Editing a nanobody against a bacterial FeS cluster biogenesis protein

A phenylalanine on a loop offers its aromatic ring at one edge of the binding site on this target, a bacterial FeS cluster biogenesis domain-containing protein. The binder is a nanobody, numbered sequentially along its chain, as is the target. Every structure here is computed, and every verdict on binding is a prediction from a modeled interface rather than a measurement.

Target sequence: MQVDNLIQVSAAARQELLRLGGAELRSAGFLRLVVVPGGCTGLTYEMGIDSVQTPFDRLLYKDEELHVVTDGSSFRYLKGLSIDYSADLVKAGFRFLNPNAAASCGCGSSFSAQEEAAG

Starting nanobody: QVQLVESGGGLVQAGGSLRLSCAASGSIKPLYRFGWYRQAPGKQREVVATSYGGIGALYADSVKGRFTISRDNDKNTVDLQMNNLKPEDTADYYCRASQLSYFRRWKKYWGQGTQVTVSS

The predicted pose of the binder on its target:
Amino acid sequence: MQVDNLIQVSAAARQELLRLGGAELRSAGFLRLVVVPGGCTGLTYEMGIDSVQTPFDRLLYKDEELHVVTDGSSFRYLKGLSIDYSADLVKAGFRFLNPNAAASCGCGSSFSAQEEAAG
Amino acid sequence: QVQLVESGGGLVQAGGSLRLSCAASGSIKPLYRFGWYRQAPGKQREVVATSYGGIGALYADSVKGRFTISRDNDKNTVDLQMNNLKPEDTADYYCRASQLSYFRRWKKYWGQGTQVTVSS
């Protein structure tokens, strides 16, 4: 049983992540979640599938079917993140509640960072 | 198609310095994990330093304090300043980058390599 997750992933978000990632994510791959410059408020989340880790990687979340990995540069922006998903026809999509954000875009996919901590 | 071309390798005495440069061409998209790996004879390729764009850079412990990575997004280049070189730094040095793709495997690109030899 995995108990040391650094982010929270709701049941709805978990289900949608596994649906989007398909068989590759369920078998040998993992989800790479990172922060990059961009979006309405300066930083944005990006997600992709990977199967090879590096020494700079950090595990954010692990359960029986879903592994979420990030890099050391993104980690300080992602620790404590909660990921939810809404299937609402008007507002369908992932919702990010990020304790590291000073502000978020109305869409929820962009944010500006709070005080820079030592990395 | 992205192409990565390294330059700046050569022979240097221990304690010396070299600056490696890598230029990316063939893409207008931002590159992710744009940095340097190395491979010494008989060893596996290992990460040396990686720039994560505007959110920082990470270094292998063996090079911290001696190597500095710098990235120029306008020129699509990443440089590695290597100071206080040691014989253990002798290796082929490879430039590497990724391009992001939503819920797909990220494309990965490698350069051809440049040789660094540090004599004692």
């Amino acid at each position: 049983m995995q108990v040391d997750n650094l982010i929270q992933v709701s049941a709805a978000a978990r289900q949608e992540l596994l649906r989007l990632g398909g068989a590759e994510l369920r078998s040998a791959g993992f989800l790479r979640l990172v922060v990059v410059p961009g979006g309405c408020t300066g930083l944005t989340y990006e997600m992709g599938i990977d199967s090879v880790q590096t020494p700079f990687d950090r595990l954010l979340y692990k359960d029986e079917e879903l592994h979420v990995v990030t890099d050391g540069s993104s980690f300080r922006y992602l620790k404590g993140l909660s990921i939810d998903y809404s299937a609402d026809l008007v507002k369908a999509g992932f919702r990010f509640l990020n304790p590291n954000a000073a502000a978020s875009c109305g869409c929820g996919s962009s944010f500006s960072a709070q005080e820079e901590a030592a990395g | 198609q992205v192409q990565l071309v390294e330059s700046g390798g050569g022979l240097v005495q221990a304690g010396g310095s070299l600056r490696l440069s890598c230029a990316a061409s063939g893409s207008i998209k931002p590159l992710y994990r744009f940095g340097w790996y190395r491979q010494a004879p008989g060893k596996q390729r290992e990460v040396v330093a990686t720039s994560y764009g505007g959110i920082g850079a990470l270094y292998a412990d063996s090079v911290k304090g001696r190597f500095t990575i710098s990235r120029d997004n306008d020129k699509n280049t990443v440089d590695l300043q290597m100071n206080n070189l040691k014989p253990e730094d002798t290796a082929d040095y490879y430039c590497r980058a990724s391009q992001l793709s939503y819920f797909r495997r990220w494309k990965k690109y490698w350069g051809q390599g440049t040789q660094v030899t540090v004599s004692s």

That phenylalanine is the target's Phe56, and the nanobody's framework and CDR2 gather around it. CDR3 lies along the target strand bearing Met47 and Ile49 and reaches a hydrophobic patch around the target's Leu17, Leu20 and Leu31. Each mutant is made from the running best and compared with it, and edited residues are always the binder's.

Mutant 1. Leucine in place of Thr50 is predicted to boost binding. Both side chains rest against the target's Phe56 from CDR2, and the larger, nonpolar leucine may cover the ring better in this setting. This mutant becomes the running best.

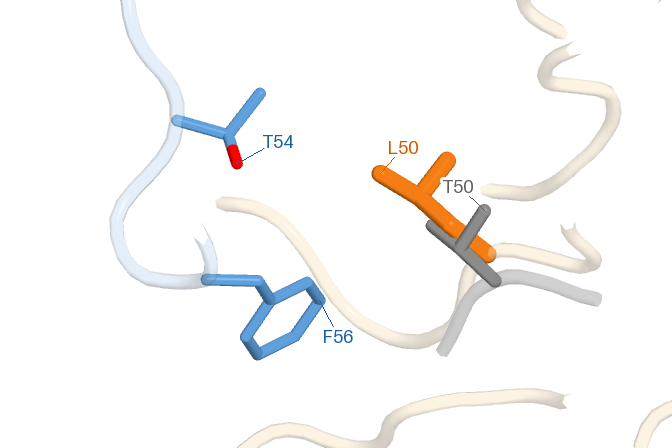
Leucine in place of Thr50 near the target's Thr54 and Phe56, with the old side chain gray, the new one orange and target residues blue. These views use one predicted model apiece and draw its polar contacts as dashes; some don't hold up in repeat predictions, and the text doesn't count them.

Mutant 2. With serine in place of Ile55 and methionine in place of Arg105, the nanobody is predicted to bind far worse. Ile55 in CDR2 sits against the target's Val35, Pro37, Ser73 and Tyr77, while Arg105 in CDR3 forms a salt bridge with its Glu24. The mutant cannot be placed reliably, so any explanation is tentative, but serine offers little to such a hydrophobic surface. Both edits are dropped.

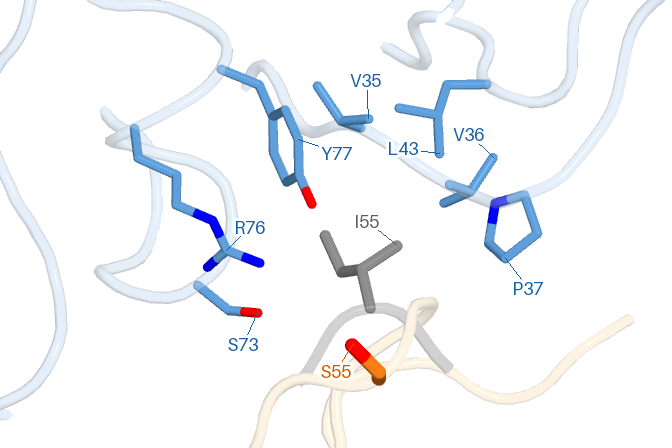
Serine in place of Ile55, laid onto the earlier pose, near the target's Val35, Pro37, Ser73 and Tyr77.

Mutant 3. Leucine in place of Tyr52 is predicted to diminish binding. This CDR2 tyrosine lies against the target's Asp71 and Ser73, and the leucine version has no dependable placement. A broad ring with a polar tip may suit that polar surface better, and tyrosine stays.

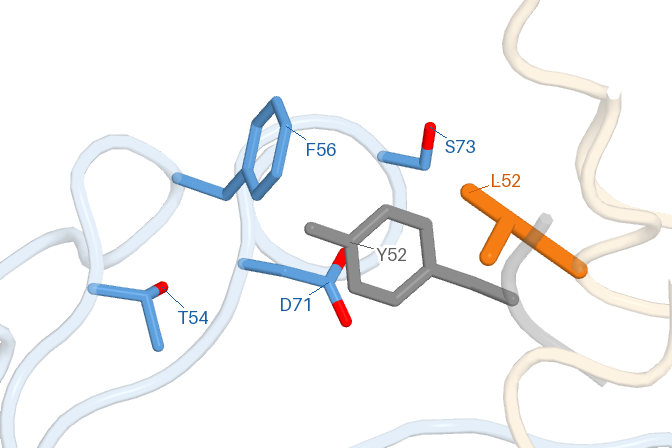
Leucine in place of Tyr52 near the target's Asp71 and Ser73.

Mutant 4. Tryptophan in place of Leu58 gives a nanobody predicted to bind far worse. Leucine fits against the target's Phe56 and Gly72 from CDR2, whereas the mutant's position on the target is uncertain. The rigid double ring may be too bulky here, and the edit is discarded.

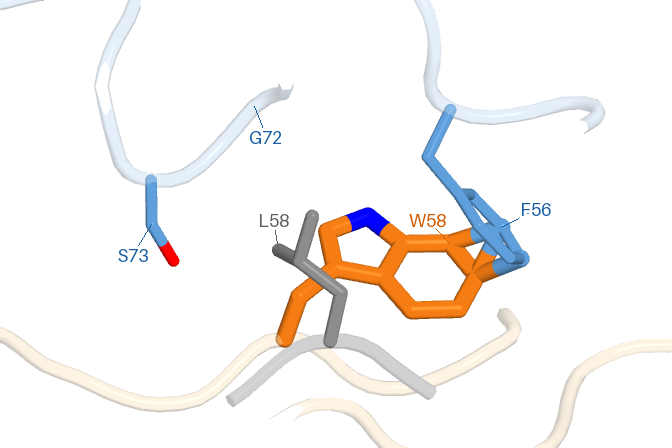
Tryptophan in place of Leu58 near the target's Phe56, Gly72 and Ser73.

Mutant 5. Lysine in place of Tyr52 is predicted to diminish binding sharply. A positive charge beside the target's Asp71 looks attractive on paper, but no trustworthy complex emerges. Together with the leucine result, this suggests that the ring's shape matters, and Tyr52 remains.

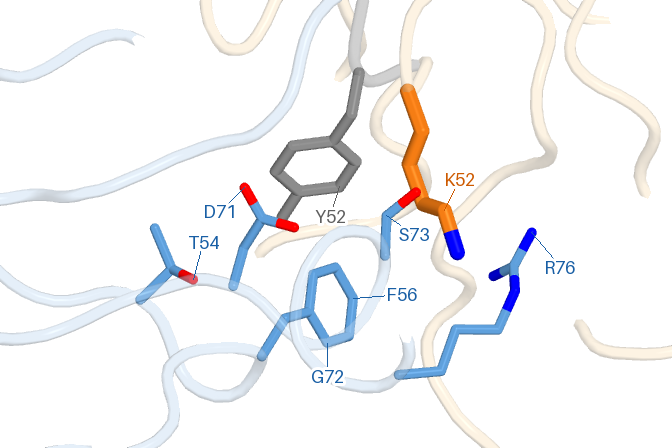
Lysine in place of Tyr52, laid onto the earlier pose, near the target's Asp71, Ser73 and Arg76.

Mutant 6. Alanine in place of Leu50, paired with lysine in place of Gly56, is predicted to bind worse. Alanine still touches the target's Phe56, and the new CDR2 lysine gains a backbone hydrogen bond to its Ser73, which glycine only grazes. Less cover for the ring or the loss of glycine's flexibility could be responsible. Neither edit is kept.

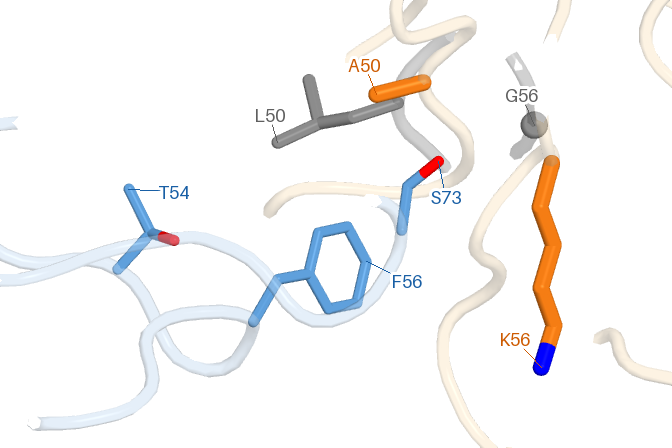
Alanine in place of Leu50 and lysine in place of Gly56 near the target's Thr54, Phe56 and Ser73.

Mutant 7. Leucine in place of Ile55 and threonine in place of Ser101 leave predicted binding about the same. Leucine keeps the target's Val35 and Tyr77 but gives up Pro37 and Ser73, so a similar hydrophobe appears to be tolerated. Position 101 in CDR3 only brushes the target's Met47 and Gly48 either way. The running best is unchanged.

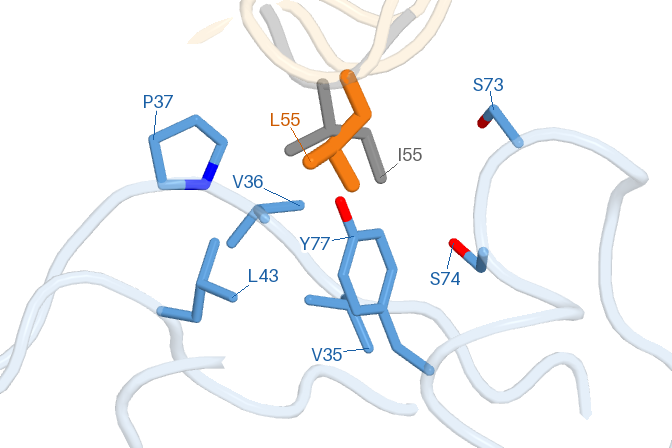
Leucine in place of Ile55 near the target's Val35, Pro37, Ser73 and Tyr77.

Mutant 8. Arginine in place of Tyr32, together with phenylalanine in place of Arg104, is predicted to boost binding. The pose shifts. In CDR1, the new arginine trades tyrosine's contacts with the target's Val34 and Asp71 for packing against Val36 and a hydrogen bond to the Pro37 backbone. The binder's Arg33 now forms a salt bridge with Asp71.

In CDR3, Phe104 keeps the backbone hydrogen bond to the target's Ile49 and adds packing against Leu17, Leu20, Leu31, Met47, Gly48 and Ile49, taking over much of the patch from the binder's Phe103. A nonpolar ring plausibly suits these side chains, though the credit cannot be divided between the edits. Both enter the running best.

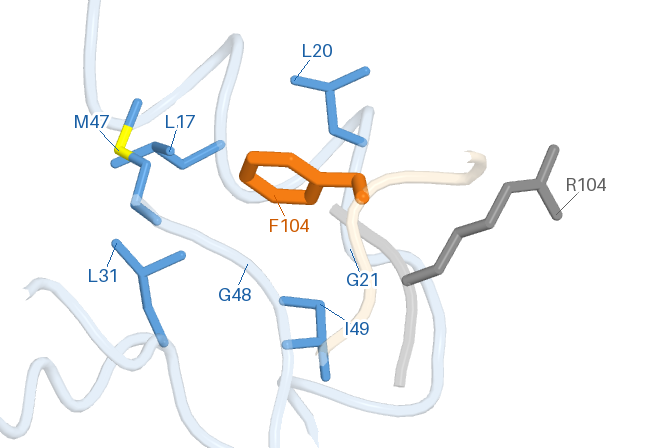
Phenylalanine in place of Arg104 near the target's Leu17, Leu20, Leu31, Met47 and Ile49.

Mutant 9. With threonine in place of Ile55 and histidine in place of Phe104, the design is predicted to bind worse. Histidine retains the backbone bond to the target's Ile49 but none of the ring's packing. Threonine meets the target's Val35 and Tyr77 and loses Pro37 and Ser73. The pose moves, and the binder's Arg33 parts from Asp71. Both edits bring polarity to hydrophobic surfaces, a likely cost, and both are dropped.

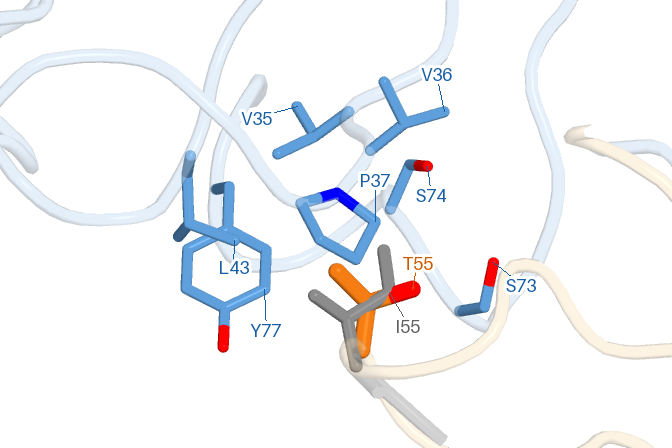
Threonine in place of Ile55 near the target's Val35, Pro37 and Tyr77.

Mutant 10. Glycine in place of Leu100 and serine in place of Lys108 are predicted to diminish binding greatly. In CDR3, Leu100 lies on the target's Glu46 and Met47, while Lys108 pairs with its Asp50 and touches Val52. Neither replacement holds a lasting contact, and the nanobody shifts. Glycine may also loosen the loop, besides removing a hydrophobic side chain. The pair is rejected.

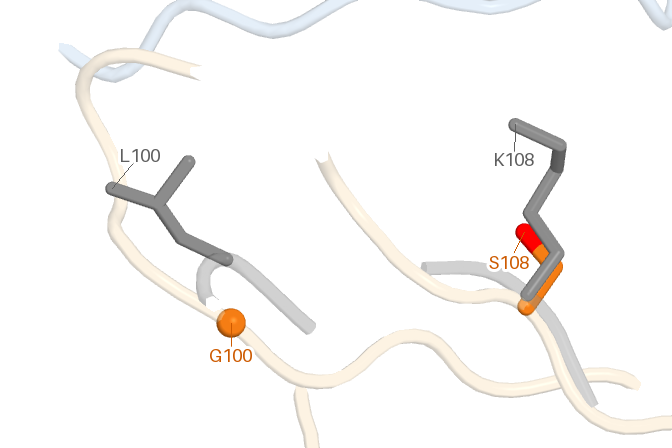
Glycine in place of Leu100 and serine in place of Lys108, with the old binder laid onto the new pose and no target residue near enough to draw.

Mutant 11. Isoleucine in place of Tyr59 plus lysine in place of Phe104 is predicted to bind worse. Position 59 in CDR2 hardly reaches the target's Phe56 in either form. Lysine, like histidine, keeps only the backbone bond to the target's Ile49, and the binder's Arg33 again loses its salt bridge. Lost hydrophobic packing at 104 is the likelier cause, and neither edit survives.

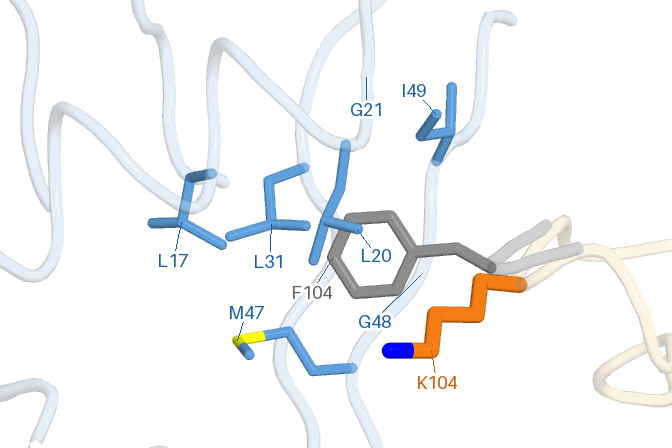
Lysine in place of Phe104 near the target's Leu17, Leu20, Leu31 and Ile49.

Mutant 12. Valine in place of Arg105 makes little difference to predicted binding. The salt bridge to the target's Glu24 gives way to packing against its Ile49. That bridge therefore seems replaceable, which points tentatively to Ser55 as the trouble in mutant 2. The running best keeps arginine.

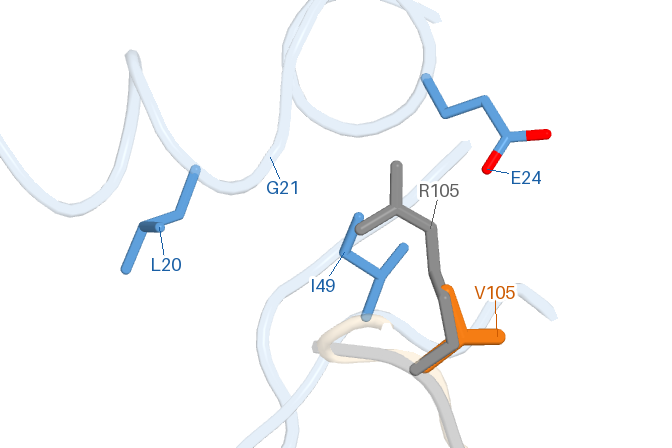
Valine in place of Arg105 near the target's Glu24 and Ile49.

Mutant 13. With threonine in place of Leu50 and serine in place of Lys108, the nanobody is predicted to bind better. Threonine keeps the target's Phe56 but not Thr54, and serine gives up the Asp50 salt bridge. Meanwhile the binder's Val47 picks up Thr54 and its Arg96 meets the target's Val52. These contacts do not clearly explain the gain. Leucine's earlier advantage may depend on the pose, or Ser108 may outweigh its loss. Since Ser108 is tolerated here, Gly100 becomes the main suspect in mutant 10. Both edits join the running best.

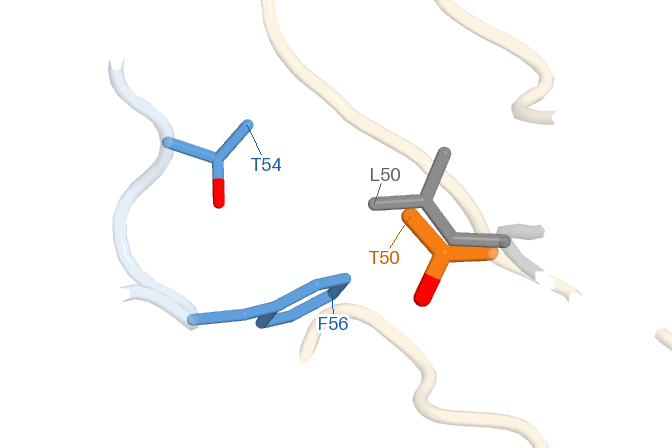
Threonine in place of Leu50 near the target's Thr54 and Phe56.

Mutant 14. Valine in place of Phe34 and glutamate in place of Leu58 leave predicted binding roughly level. Position 34 in CDR1 has no persistent target contact in either form. Glutamate preserves the packing on the target's Phe56 and Gly72 and adds a hydrogen bond to the Ser73 backbone. With the tryptophan result, this suggests size matters more than polarity at 58. The edits are not carried forward.

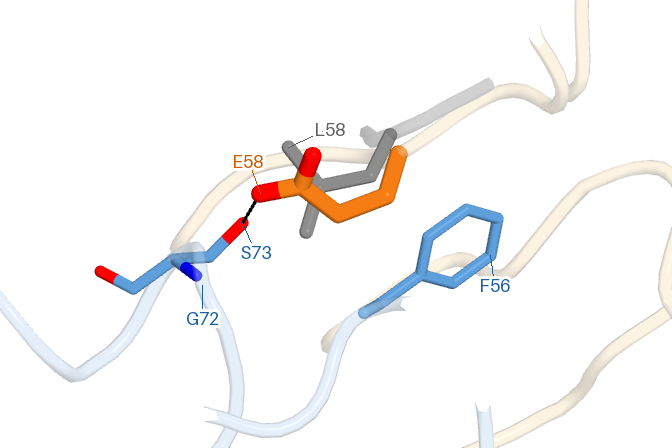
Glutamate in place of Leu58 near the target's Phe56, Gly72 and Ser73.

Mutant 15. Tyrosine in place of Arg32, combined with lysine in place of Trp106, is predicted to bind far worse. The binder's Arg32 bonds to the target's Pro37 backbone. Trp106 in CDR3 spreads across the target's Arg32, Val34, Glu46, Gly48 and Asp50 and hydrogen bonds to the backbone there. The mutant has no reliable placement. Because earlier designs accommodate Tyr32, losing the broad indole ring is the more probable cause. Both edits are discarded.

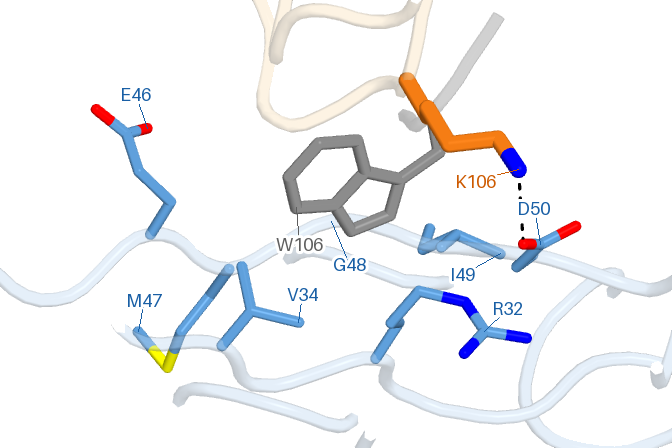
Lysine in place of Trp106 near the target's Arg32, Val34, Glu46, Gly48 and Asp50.

Mutant 16. Phenylalanine in place of Arg96 and tyrosine in place of Phe104 are predicted to diminish binding. Position 96 in CDR3 touches the target's Val52 either way. Tyr104 keeps the Ile49 backbone bond but packs only on the target's Leu20, and the binder's Arg33 loses Asp71. The added hydroxyl may keep the ring out of the hydrophobic patch, although the second edit clouds that inference. Neither is adopted.

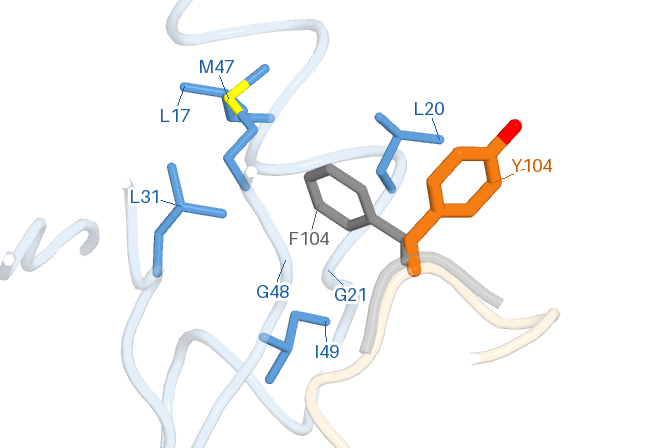
Tyrosine in place of Phe104 near the target's Leu17, Leu20, Leu31 and Ile49.

The best design overall is mutant 13, which differs from the start by Arg32, Phe104 and Ser108. It is predicted to bind far better than the starting nanobody, with moderate confidence in the modeled interface.

Final nanobody: QVQLVESGGGLVQAGGSLRLSCAASGSIKPLRRFGWYRQAPGKQREVVATSYGGIGALYADSVKGRFTISRDNDKNTVDLQMNNLKPEDTADYYCRASQLSYFFRWKSYWGQGTQVTVSS

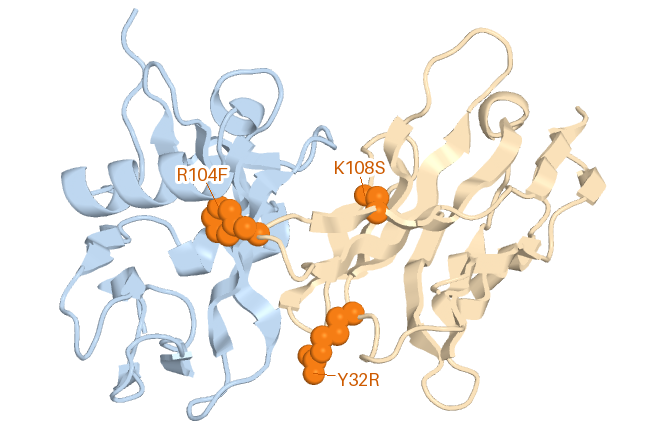
The final complex, with the target pale blue, the binder pale orange and side chains that differ from the start as orange spheres.

The predictions favor a CDR3 that bonds to the target's Ile49 backbone and covers the surrounding surface: phenylalanine at 104 for the Leu17, Leu20 and Leu31 patch, tryptophan at 106 across the strands, and leucine at 100 against Met47. In CDR2, they favor tyrosine at 52 beside the target's Asp71, isoleucine or leucine at 55 against Val35, and mid-sized side chains at 50 and 58 around Phe56. In CDR1, the favored design has arginines at 32 and 33 meeting the target's Pro37 backbone and Asp71, while the salt bridges from 105 and 108 appear dispensable.

The predictions disfavor replacing the ring at 52 with leucine or lysine and crowding 58 with tryptophan. With less certainty, since these edits come in pairs, they also argue against polar groups at 104, small polar residues at 55, glycine at 100 and lysine at 106.